The target is a leucine-rich repeat domain-containing protein from Salmonella enterica, possibly a single domain of it. Its site is a face of β-strands with an exposed edge and flanking loops.

Target sequence: MFDLIKHLNENDIEHTVSDLGNITVTGNLDLRHVSGVDALPDNLTVVGALNLSYTSITNLPDNLTFSSLDLRDTSITNLPDNLTVGEVVFLSRSSTITIPDNFSGTTVFLDA

Starting binder, a 65-residue minibinder: PSHLSYEEQVERWREAILENLAANGSELEDEDIEELARAMLRFFKVPSGLVVPPPGMRFRIEKRQ

The predicted pose of the binder on its target:
């Protein structure tokens, strides 16, 4: 399982951890092409952009919060209905991801 | 070399969004277009330094409701 805290510490990425152990990354979190990113912890907040493109992640955690999310070239097939979306989700133009009926965010399908 | 202001950069992304909405027969409210233009600028500027959309950039936009 991917150890987000170890990654944050090793890369000097500013974050806080609540009394309940919930992680907040105070800026952007760029995990693009990072090997072994197969999961993220529940209740993760990324104040800025969360980039998960080209990772092995298959499921988003519960109660994920972000301003923007890049899911291009992942194996994710569904967006859970408990995301807190500030602005936008970026997907591959070829994506067949299932977007829940109550999803309130904007999605942008990008391709080369 | 041209050094576009932040608002000029946002306007270029707004223009690209409008072109892509028109091409796909889609619409967004003005407030959503403005928000998306700023989000796309941030999304491309940080990792690549790209502050204006490439010519002919194609993307599709969906928003429920």

The binder's second helix lies across the target's V88, F90, V108 and L110, while its C-terminal strand pairs with the edge at target T107 and F109. All structures and outcomes here are computed, so experiments could tell a different story. Each variant carries substitutions in the binder and is compared with the template, the best design so far.

What does E35->Y do in the second helix? It is predicted to weaken binding. The glutamate sits near the like-charged target E87, and tyrosine removes that repulsion while also touching target V88. However, binder R42 loses its salt bridge to E87, which may outweigh the relief.

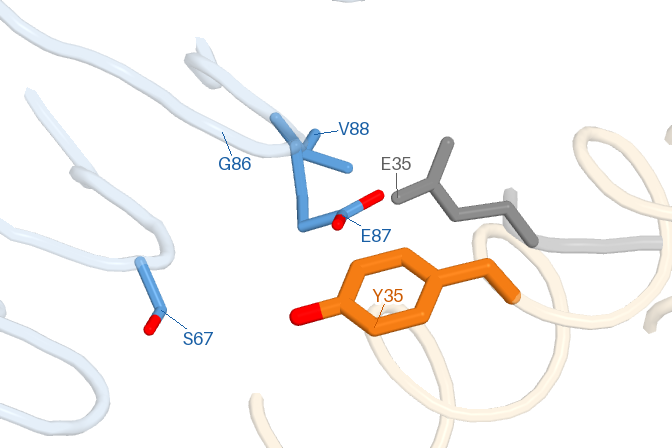
E35->Y near target E87 and V88, with the old side chain gray, the new one orange and target residues blue. The close-ups each come from a single predicted structure, whose polar contacts are dashed; some don't hold up in repeat predictions, and the text doesn't count them.

How does F59->I fare in the loop before the strand? The calculation strongly disfavors it. Isoleucine still touches target V108 and L110 and adds a hydrogen bond to target R93, but binder F43 loses contact with target R72 and L110. A smaller, branched side chain probably fills this hydrophobic patch less well.

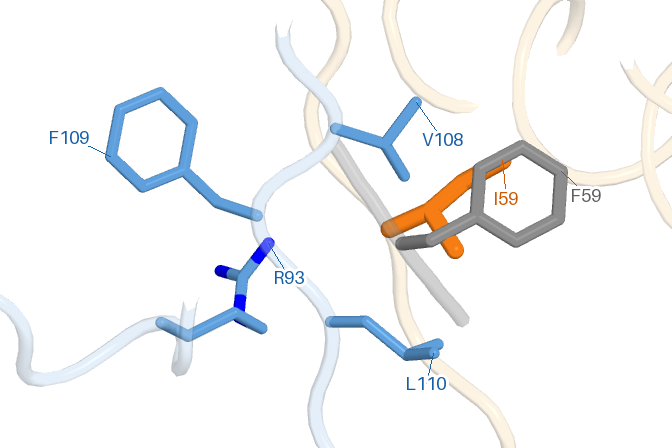
F59->I beside target V108 and L110.

What follows from V46->E in the helix with R64->H in the strand? The pair is predicted to strengthen binding greatly and becomes the template. Position 46 only grazes target N28 either way. Arginine 64 lies against target I99 and D101, hydrogen-bonding to the I99 backbone. Histidine nestles among target I99, F103, G105 and T107, bonding to T107 and extending the backbone pairing to G105. This suggests that H64 matters more, though neither substitution is tested alone.

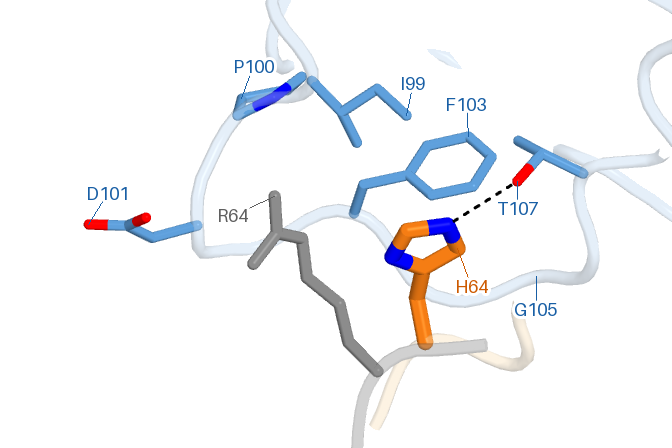
R64->H among target I99, F103, G105 and T107.

Suppose the strand takes R60->E and K63->E? Together they are predicted to be very harmful. Position 60 keeps its backbone bond to target F109 but no longer rests against that residue, while position 63 remains marginal. The lost contact may contribute, as may the added negative charge facing an acidic target.

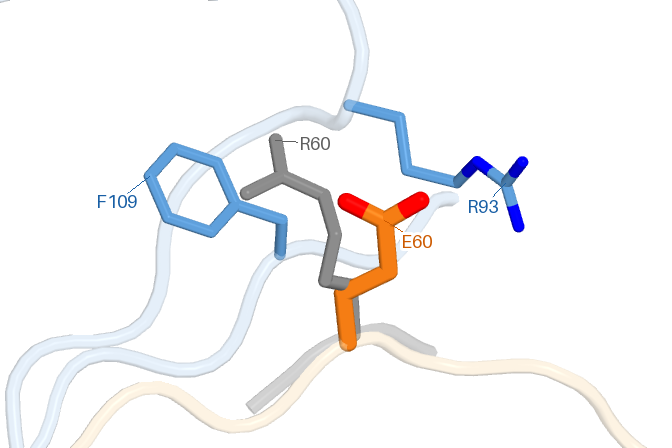
R60->E near target R93 and F109.

What about F59->D? Much weaker binding is predicted. The phenylalanine covers target V108 and L110, whereas the aspartate variant cannot be placed reliably. Burying a carboxylate against these nonpolar residues would plausibly be costly.

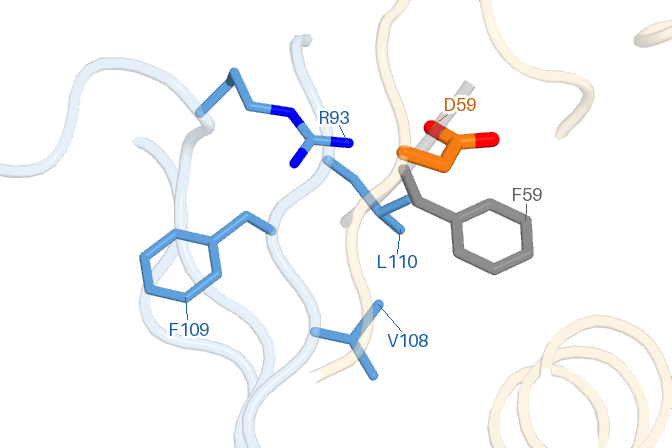
F59->D with target V108 and L110.

How do R58->V in the loop and R60->Y in the strand compare? The calculation disfavors them by a wide margin. Position 58 makes little contact before or after. Tyrosine retains the contacts with target F109 and hydrogen-bonds to target R93, yet binder L36, F44 and E62 each lose a contact. Extra local interactions need not improve the whole interface, and either substitution could be responsible.

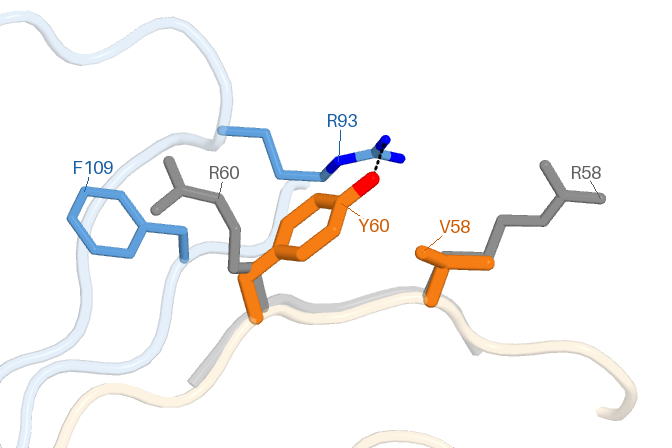
R58->V and R60->Y near target R93 and F109.

And R60->D alone? It is predicted to weaken binding sharply. Aspartate forms a salt bridge with target R93 and keeps the backbone pairing, but gives up arginine's nonpolar contact with target F109. Binder R58 also moves close to the like-charged R93. Arginine's long, positive side chain seems worth more here than the new bridge.

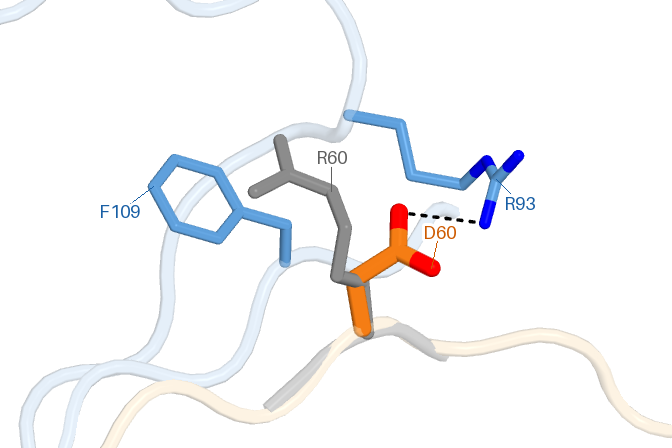
R60->D beside target R93 and F109.

What happens with M57->I in the loop? This is predicted to be harmful. Methionine brushes target L110, while isoleucine makes no lasting contact, and binder L36, F43 and F44 lose contacts with target T106, A49 and F90 respectively. The branched side chain may disturb how the loop and helix settle.

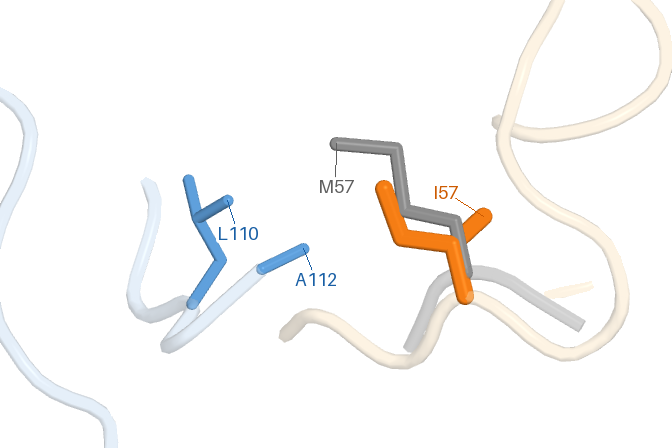
M57->I near target L110 and A112.

Where do R42->H in the helix and I61->H in the strand lead? They are strongly disfavored by the calculation. Position 42 trades its salt bridge with target E87 for contacts with target N28 and A49. Position 61 stays peripheral, but binder L36 leaves target V88, T106 and V108 for F90. The helix appears to shift, though the two effects cannot be separated.

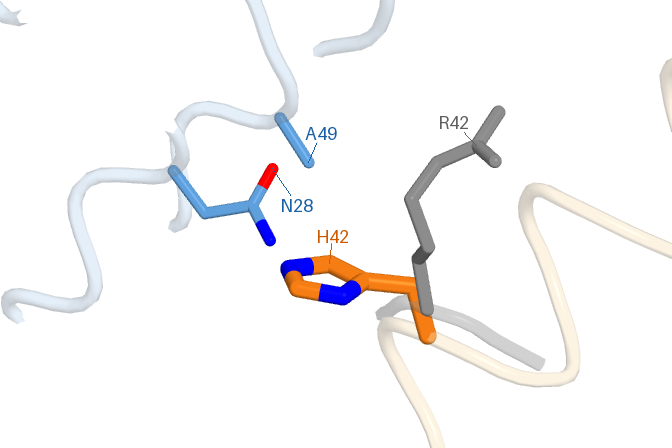
R42->H near target N28 and A49, with the old binder laid onto the new pose.

What does R42->F do by itself? A large loss of binding is predicted. Like histidine, phenylalanine meets target N28 and A49 instead of bridging to target E87, and binder E35 ends up near that acid. The shared result suggests that arginine's charge pairing helps position the helix.

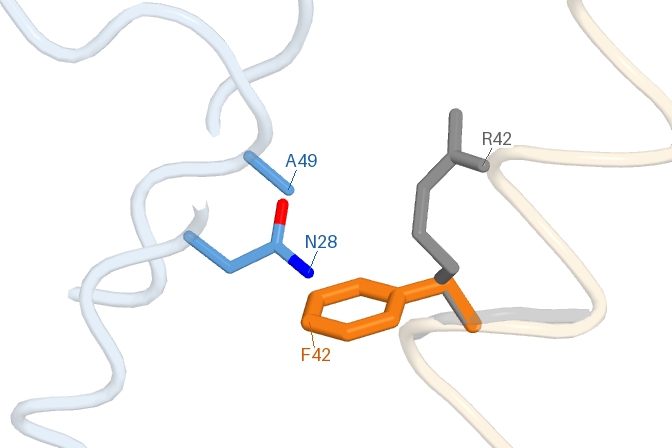
R42->F near target N28 and A49, with the old binder laid onto the new pose.

How is I61->V received in the strand? It is predicted to be harmless, and the template stands. Both side chains only skim target T106, T107 and V108, although binder L36 loses contact with target V88. Valine is also β-branched and nonpolar, which probably preserves the strand.

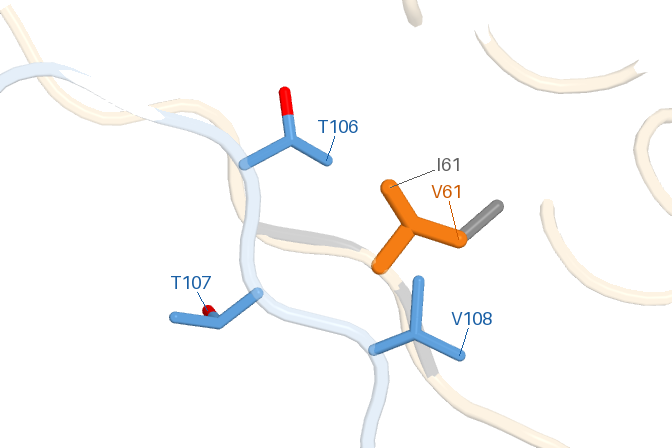
I61->V alongside target T106, T107 and V108.

What comes of reversing a charge with E62->R? The calculation disfavors it. The hydrogen bonds to target T107 survive, but glutamate's contact with target F109 disappears. Backbone pairing alone therefore seems not to account for this position's value.

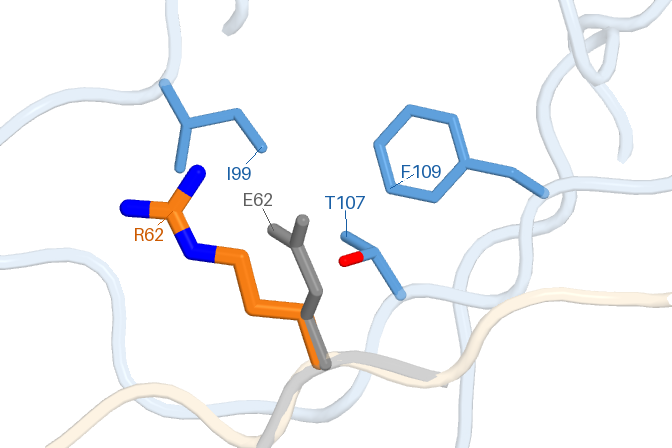
E62->R near target T107 and F109.

How does the loop respond to R58->N? The substitution is predicted to be very harmful. Arginine has only faint contact with target R93, F109 and L110, and asparagine gains a hydrogen bond to R93. These contacts do not explain the result.

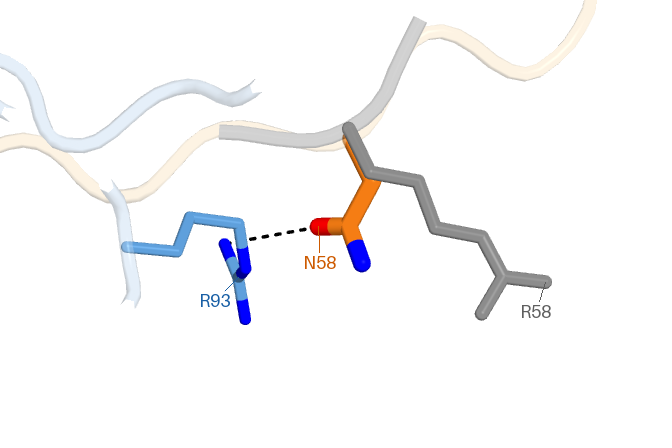
R58->N beside target R93.

What is the effect of P47->F in the second helix? It is predicted to strengthen binding and joins the template. Proline has no persistent contact, whereas phenylalanine spreads over target D30, R32, A49 and N51, and its backbone hydrogen-bonds to R32. Binder E46 now also hydrogen-bonds to target N28. The broad ring probably helps by covering surface that proline cannot reach.

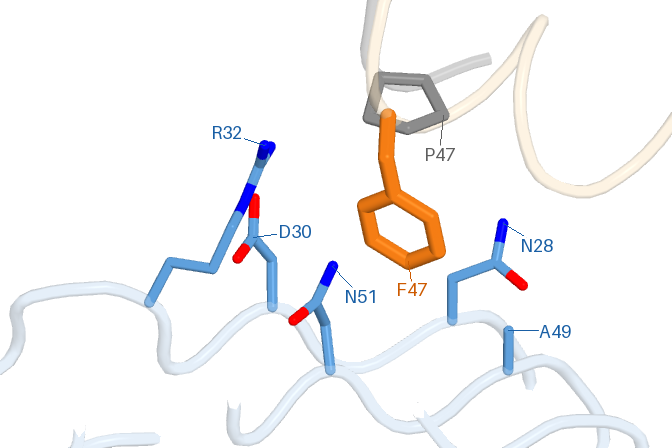
P47->F with target D30, R32, A49 and N51.

What about E34->D with E46->R, both in that helix? The calculation is essentially indifferent, so neither is kept. Position 34 stays off the target. Arginine 46 still touches target N28 but lacks glutamate's hydrogen bond, hinting that this bond is dispensable.

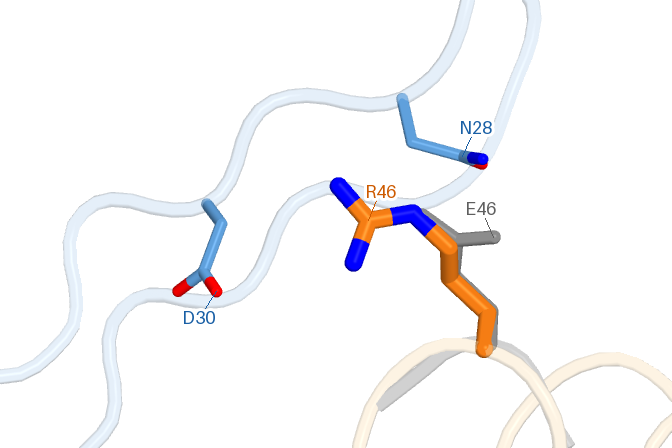
E46->R near target N28 and D30.

What if F43->A and E62->D shorten side chains in the helix and strand? Binding is predicted to weaken. Alanine keeps target F90 but loses target A49 and D70, and binder F47 slips off target R32. Aspartate still bonds to target T107 but, like arginine earlier, misses target F109. Either substitution could account for the decline.

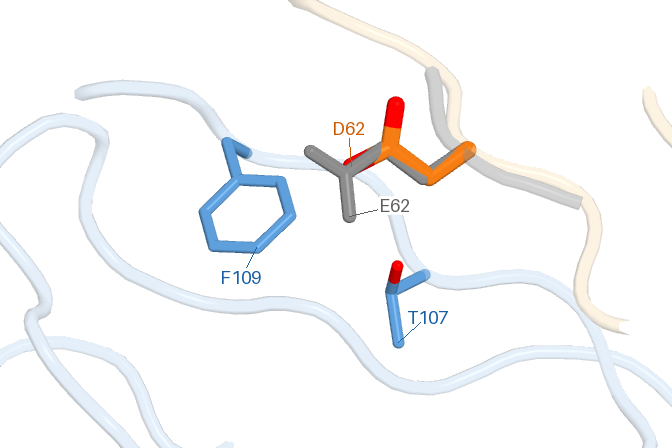
E62->D near target T107 and F109.

Where does E46->N leave the design? It is predicted to be harmless, with no gain to carry forward. Asparagine loses the hydrogen bond and scarcely reaches target N28, which binder F47 now touches. This again suggests that little depends on the bond.

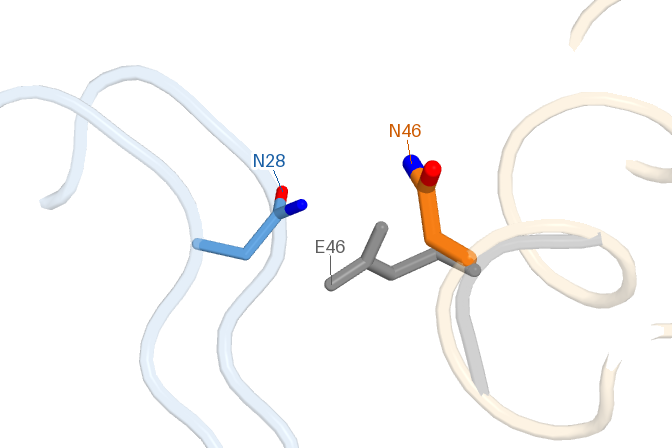
E46->N near target N28.

How do E46->Q and M57->Q fare together? Predicted binding is about unchanged, and the template stays. Glutamine 46 reproduces glutamate's contacts with target N28. Glutamine 57 lies against target L110, as methionine now does, and adds a hydrogen bond to the backbone of target D111. Given the isoleucine result, an unbranched shape may matter more at 57 than hydrophobicity.

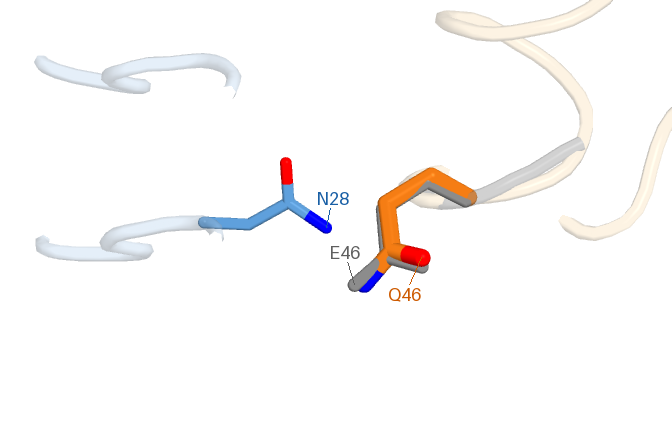
E46->Q beside target N28.

The best design overall carries V46->E, P47->F and R64->H. It is predicted to bind far better than the start, with a confidently modelled interface.

Final sequence: PSHLSYEEQVERWREAILENLAANGSELEDEDIEELARAMLRFFKEFSGLVVPPPGMRFRIEKHQ

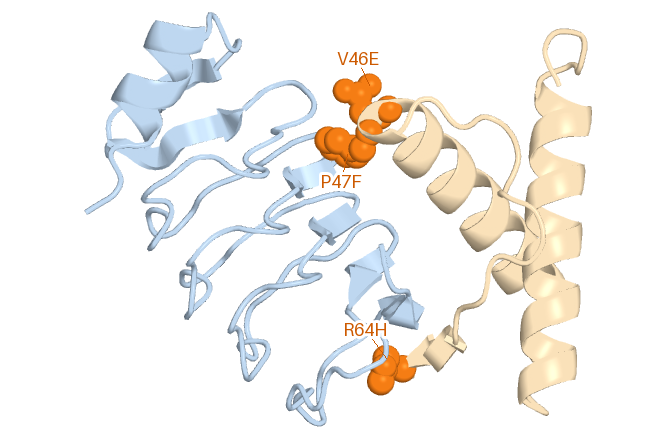
The whole final complex, with the target pale blue, the binder pale orange and side chains that differ from the start as orange spheres.

The predictions favor a binder that covers the target's hydrophobic face while pairing with its strand edge. Nonpolar binder residues L36, M40, F43, F44 and F59 cover target V88, F90, V108 and L110, and phenylalanine is preferred at 59. Binder R42 supplies a positive partner for target E87, and an aromatic ring at 47 extends the interface to target R32 and N51. Along the strand, binder R60 and E62 combine backbone bonds with contact to target F109, while H64, favored together with E46, fits between target I99 and T107.

Binder position 46 tolerates varied polar side chains, and 61 accepts valine. The calculations argue against rings at 42, tyrosine at 35, isoleucine at 57 or 59, aspartate at 59 or 60, and arginine at 62. They also favor keeping R58, despite its sparse contacts. None of the variants that gain a bond to target R93 is favored, so such a bond looks a poor reason to disturb the loop or strand.